User: The target is a DUF4864 domain-containing protein: MMKSPMVIRGVRRRTWLAGILVLLLFPNAFAQTDFSAFWKKFKSAVIAGDKGAVVEMTKFPVSMPYSIKAVKNKEDFLRRYNEIFKGEANAAQCFTSGKPRKESTQRYEVYCPFKNTPNDWENAPIRFIFELTKTGWKFAGLDNVNE

The starting minibinder is: MDLEEQARLIEQVFEMPLGDTPEDDALQMKRGRMAYFLKFLMRKAGGDPNDPRVQAAAQELEQFLAQQ

Computed backbone of the complex, before any changes:
């Protein structure tokens, strides 16, 4: 470009854009390490019932309460979705107003009431657990804190 | 139902064998939720077995387990 003077205005812009895409090497595929930004996306996906988005924000195995077998993979997760998010607590309803509690630099928790008493915030023992992984924040499972 | 009977209902849920089908998971989810809700109410009532919410939750769990 050396020149490139002759290919001055239009060609240079067009060919360069193609090269930029190769150099990114998917930096946007790395991870949401900011929990607040992760939480906005995760809760919006659960509230919308977007199982495909939720499963992509999930790590495996997903822990389940009451000694129930953990959810081992994406196919199992999609089949058991309602067991996870509507079995104990109505997660969509809970996440609308529930606040994450930071337990460590690698762990947040969201406490929800039982689905049969969804406005009883004094008894909110269903805990949704989020963990920081090498690929960013992920949903890790749920339990009952009285276990 | 007295306090010892209420506590035994809760223990019964976690002594049951666990199956491995989706239906077994749903059943254990319901049993476990009912048992720990009863345990919570018993604690909130200070161990009074005659508390109306404790009695209702215990009766519901007992009836559900009897269907097993």
């Amino acid at each position: 470009m050396m020149k490139s003077p002759m290919v001055i205005r239009g060609v240079r812009r067009r060919t360069w854009l193609a090269g930029i895409l190769v150099l990114l090497l998917f930096p946007n595929a790395f991870a949401q390490t900011d929990f607040s930004a992760f939480w906005k996306k995760f809760k919006s996906a659960v509230i919308a019932g977007d199982k495909g988005a939720v499963v992509e924000m999930t790590k495996f195995p997903v822990s389940m309460p009451y000694s129930i077998k953990a959810v081992k993979n994406k196919e199992d997760f999609l089949r058991r979705y309602n067991e996870i998010f509507k079995g104990e607590a109505n997660a969509a309803q809970c996440f609308t107003s529930g606040k994450p509690r930071k337990e460590s630099t690698q762990r947040y928790e969201v406490y929800c009431p039982f689905k049969n008493t969804p406005n009883d915030w004094e008894n909110a023992p269903i805990r949704f657990i989020f963990e920081l992984t090498k690929t960013g924040w992920k949903f890790a499972g749920l339990d009952n804190v009285n276990e | 139902m007295d306090l010892e009977e209420q506590a035994r209902l809760i223990e019964q849920v976690f002594e049951m064998p666990l199956g491995d089908t989706p239906e077994d998971d749903a059943l254990q989810m319901k049993r476990g939720r009912m048992a720990y809700f009863l345990k919570f109410l018993m604690r909130k009532a200070g161990g009074d077995p005659n508390d109306p919410r404790v009695q209702a939750a215990a009766q519901e769990l007992e009836q559900f387990l009897a269907q097993q």

Where do they meet?

Reply: The site is mostly target loops, including Tyr66, Ile68, Glu88 and Phe114, beside helical Arg80 and Glu83. The binder lays its second helix across them, and its first helix contributes Phe14. All structures and binding effects here are computed, not measured.

User: Each candidate builds on the best design so far, the parent sequence. What does p.Asp20Arg/p.Gln28Met do to the binder?

Reply: It is predicted to weaken binding greatly. In the parent sequence, loop residue Asp20 grazes target Lys69, and Gln28 in helix 2 rests against target Ile68. The candidate cannot be placed reliably, so neither mutation can be singled out.

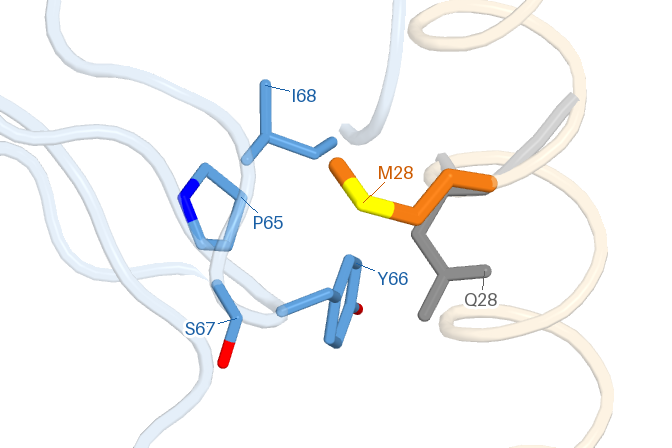
Here p.Gln28Met is overlaid on the parent pose near target Tyr66 and Ile68, with the old side chain gray, the new orange and target residues blue. Only one of the repeated predictions is pictured each time, with dashes for its possible hydrogen bonds; a bond that most other predictions lack is treated as absent in the text.

User: And p.Met29Leu/p.Arg33Phe?

Reply: This scores far below the parent sequence. Binder Met29 nestles among target residues including Ile68 and Glu88, while binder Arg33 forms a salt bridge with that glutamate. Phenylalanine cannot supply the charge, which may matter, but no dependable pose emerges.

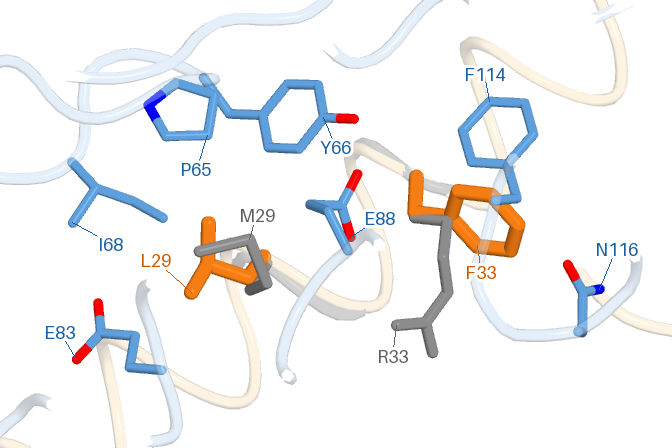
The parent pose carries an overlay of p.Met29Leu/p.Arg33Phe near target Ile68, Glu88 and Phe114.

User: What about p.Asp25Arg?

Reply: It is expected to be a much stronger binder and becomes the parent sequence. Binder Asp25, in helix 2, pairs with target Arg80 but lies near the negative target Glu83. Arginine bridges to Glu83 instead, lies against both residues and retains contact with target Ile68. That pairing and packing plausibly outweigh repulsion from Arg80.

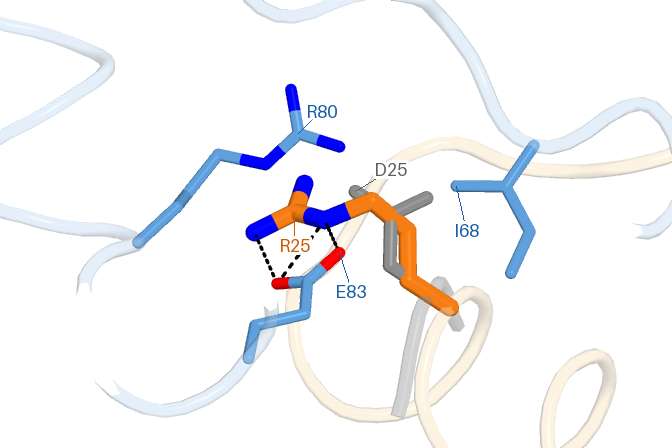
The mutation p.Asp25Arg appears with target Ile68, Arg80 and Glu83.

User: How does p.Phe14Leu/p.Met29Asn fare?

Reply: It is predicted to destabilize the complex. Binder Leu14 loses the contact that phenylalanine makes with target Tyr66. Binder Asn29 keeps methionine's target neighbours, Tyr66, Ile68 and Glu88, but is shorter and polar. Either mutation could reduce hydrophobic packing.

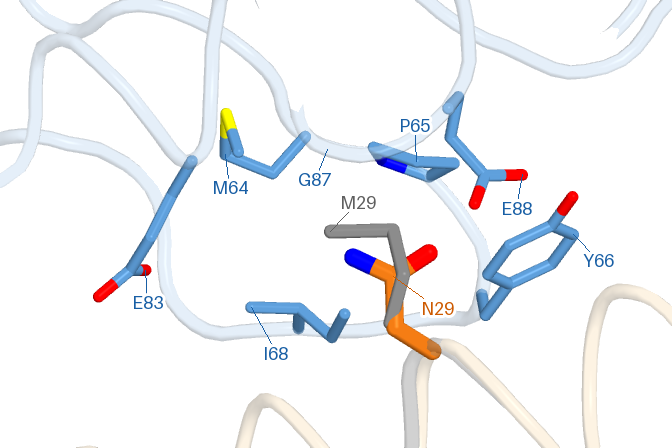
Target Tyr66, Ile68 and Glu88 are drawn around p.Met29Asn.

User: What happens with p.Phe40Trp?

Reply: It is predicted to be neutral, so the parent sequence stays. Binder Phe40, further along helix 2, only brushes target Asn146. The larger tryptophan settles against target Asn123 and Asn146, without evident benefit.

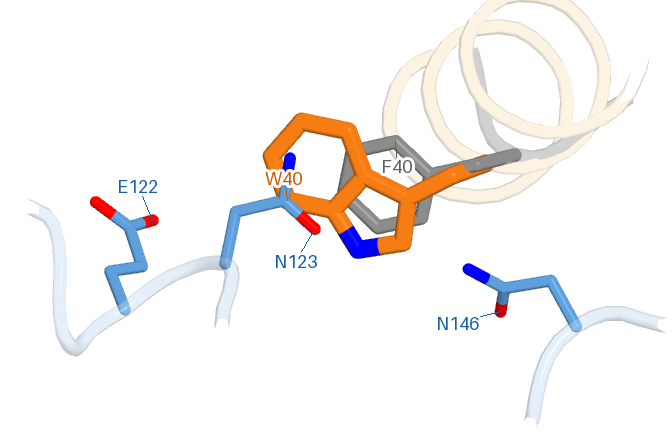
This view shows p.Phe40Trp with target Asn123 and Asn146.

User: And p.Phe14Gln/p.Arg25Tyr?

Reply: The pair is predicted to be strongly deleterious. Binder Gln14 gives up the packing against target Tyr66. Binder Tyr25 still meets target Arg80 and Glu83, but its neutral ring cannot form a salt bridge. Both losses may contribute.

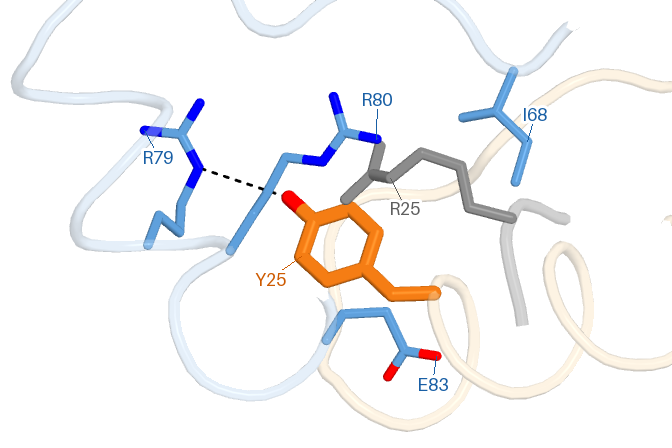
The mutation p.Arg25Tyr is shown beside target Arg80 and Glu83.

User: What does p.Phe14Ile/p.Met29Lys do?

Reply: It is expected to be a weaker binder. Binder Ile14 lacks phenylalanine's contact with target Tyr66. Binder Lys29 gains a hydrogen bond to the target's Gly87 backbone, but leaves target Ile68 and brings positive charge near target Lys115, possibly a poor trade.

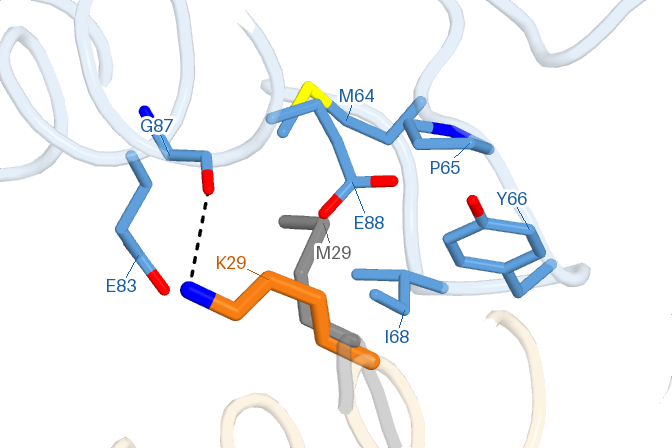
Target Ile68, Gly87 and Glu88 accompany p.Met29Lys.

User: How about p.Leu18Ala/p.Arg25Asp?

Reply: It scores far below the parent sequence. In the binder's loop, Ala18 loses leucine's glancing contacts with target Tyr66 through Ile68. Binder Asp25 regains its bridge to target Arg80 but again faces the like charge of target Glu83. The earlier single mutation at 25 suggests this reversal is costly.

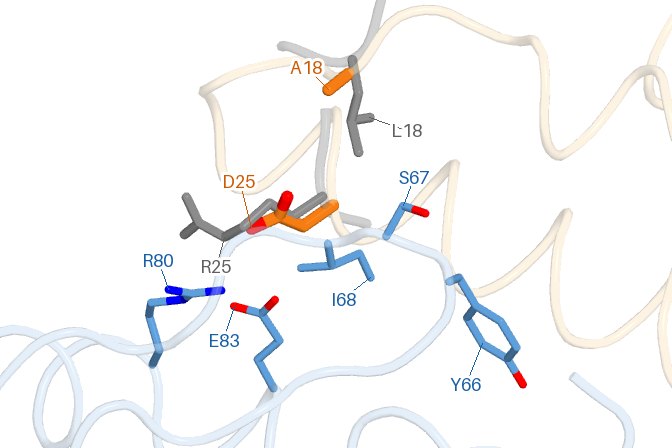
The pair p.Leu18Ala/p.Arg25Asp appears with target Ile68, Arg80 and Glu83.

User: And p.Arg33His/p.Lys39Phe?

Reply: This is predicted to destabilize the complex severely. Binder His33 hydrogen-bonds to target Glu88 and Asn116, but lacks arginine's salt bridge and its contact with target Tyr66. Binder Phe39 loses lysine's light touch on target Asn146 and Glu147. The missing bridge is a plausible cause, though not isolated.

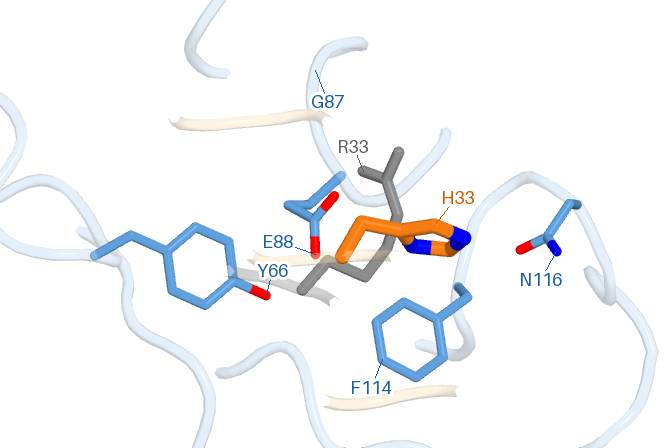
Here p.Arg33His is drawn with target Glu88, Phe114 and Asn116.

User: What comes of p.Arg25Lys/p.Met29Tyr?

Reply: A much weaker binder is expected. Lysine keeps the charge that pairs with target Glu83 but has less reach, while tyrosine puts a rigid ring where methionine fits against target Tyr66 and Ile68. Without a trustworthy pose, either explanation is tentative.

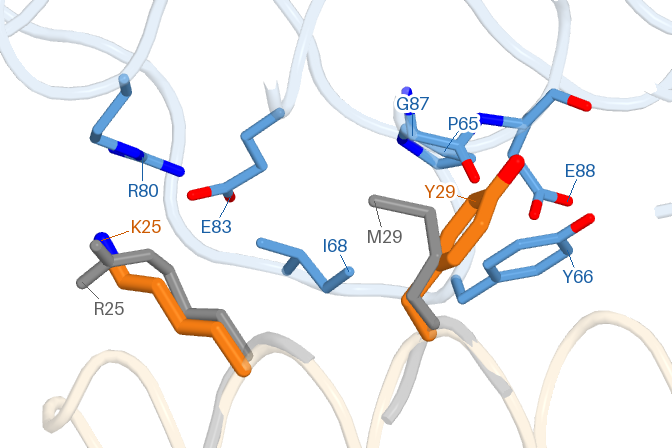
An overlay on the parent pose shows p.Arg25Lys/p.Met29Tyr near target Ile68 and Glu83.

User: And p.Arg33Ala/p.Tyr36Arg?

Reply: Binding is predicted to weaken sharply. The binder loses both the arginine that bridges to target Glu88 and the helix 2 ring that lies against target Tyr66, Asn146 and Glu147. The new arrangement is too uncertain to describe.

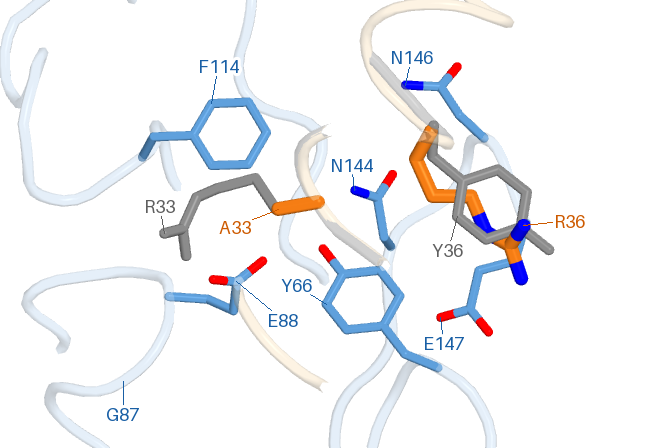
Target Tyr66, Glu88 and Asn146 flank p.Arg33Ala/p.Tyr36Arg, overlaid on the parent pose.

User: What about p.Arg33Ile alone?

Reply: It is predicted to be highly deleterious. Binder Arg33 contacts target Tyr66 and Phe114 while pairing with target Glu88, and short, branched isoleucine yields no reliable pose. This single mutation suggests that arginine's length, charge or both matter here.

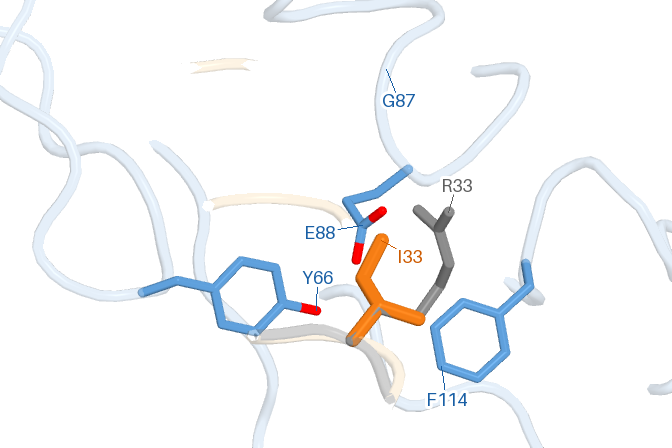
Superimposed on the parent pose, p.Arg33Ile appears near target Glu88 and Phe114.

User: How does p.Asp20Glu/p.Arg25Asn compare?

Reply: It scores far below the parent sequence. Binder Glu20 preserves the salt bridge to target Lys69, whereas binder Asn25 leaves target Arg80 and offers target Glu83 a hydrogen bond without a charge. The contacts point toward position 25, without proving it responsible.

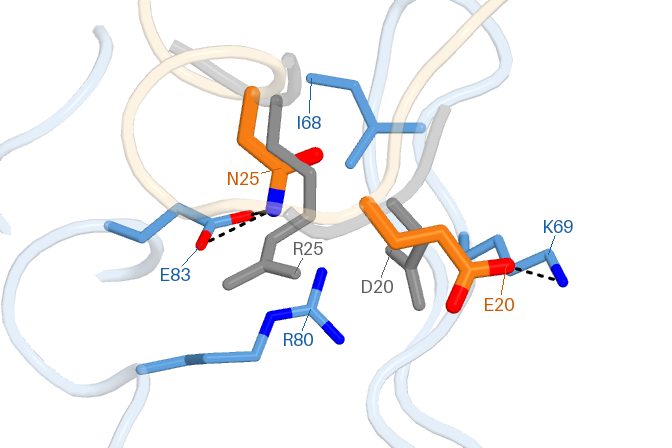
The pair p.Asp20Glu/p.Arg25Asn is shown with target Lys69 and Glu83.

User: And p.Met29Leu by itself?

Reply: It is predicted to weaken binding. Leucine keeps methionine's contacts with target Tyr66, Ile68 and Glu88 and adds target Gly87, so the contacts do not explain the result. Perhaps unbranched, flexible methionine fits better.

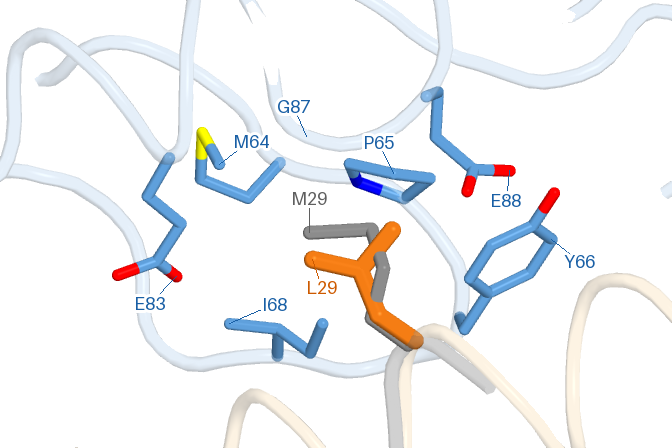
Target Tyr66, Ile68 and Gly87 are drawn around p.Met29Leu.

User: What does p.Arg25His do?

Reply: It is predicted to be deleterious. Histidine still touches target Ile68 and Glu83, but loses target Arg80 and replaces the salt bridge with a hydrogen bond. Being shorter and mostly uncharged, it probably complements Glu83 less well.

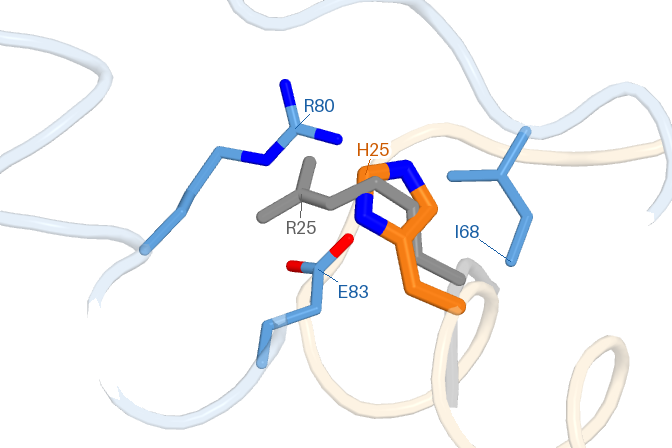
This view shows p.Arg25His with target Ile68, Arg80 and Glu83.

User: And p.Gln28Phe?

Reply: It is predicted to destabilize the complex greatly. Binder Gln28 hydrogen-bonds to the backbone of target Tyr66 and leans on target Ile68. Phenylalanine's ring cannot make that bond and may crowd the loop, though there is no credible pose to check.

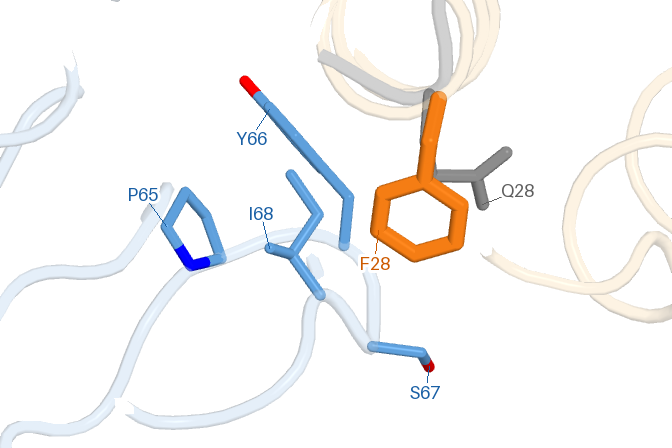
Laid onto the parent pose, p.Gln28Phe appears beside target Tyr66 and Ile68.

User: What about p.Phe37Val/p.Phe40Tyr?

Reply: It is predicted to strengthen binding and becomes the parent sequence. Binder Phe37 and Phe40 only skim the target, whereas Val37 sits against target Phe114 and Tyr40 against target Asn123. Elsewhere, binder Asp20 switches its salt bridge from target Lys69 to target Arg80, and binder Arg25 gains a hydrogen bond to that lysine's backbone. Helix 2 may be better seated, but neither mutation can be credited separately.

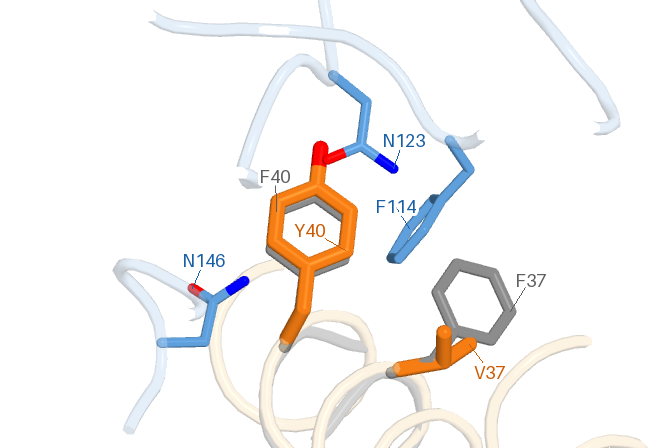
The pair p.Phe37Val/p.Phe40Tyr appears with target Phe114, Asn123 and Asn146.

User: Which design is best overall?

Reply: The one carrying p.Asp25Arg/p.Phe37Val/p.Phe40Tyr scores far above the start, with a confidently predicted interface: MDLEEQARLIEQVFEMPLGDTPEDRALQMKRGRMAYVLKYLMRKAGGDPNDPRVQAAAQELEQFLAQQ

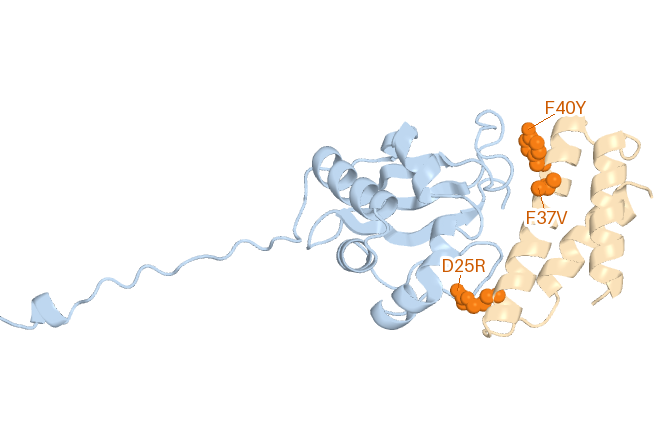
The whole complex shows the target in pale blue, the binder in pale orange and the mutated side chains as orange spheres.

User: What does this target want from a binder?

Reply: The predictions favor arginines at binder positions 25 and 33, reaching target Glu83 and Glu88. Between them, they favor Gln28, whose amide bonds to the target backbone, and flexible Met29 against target Tyr66 and Ile68. Aromatic binder Phe14 and Tyr36 also meet target Tyr66 and seem worth keeping, although the evidence comes from paired mutations. Compact Val37 and aromatic Tyr40 are favored together on the binder.

The predictions argue against acidic or neutral replacements at binder position 25, removing the arginine at 33, a bulky ring at 28, and even conservative leucine at 29. Extra contact alone, as with tryptophan at 40, need not improve predicted binding.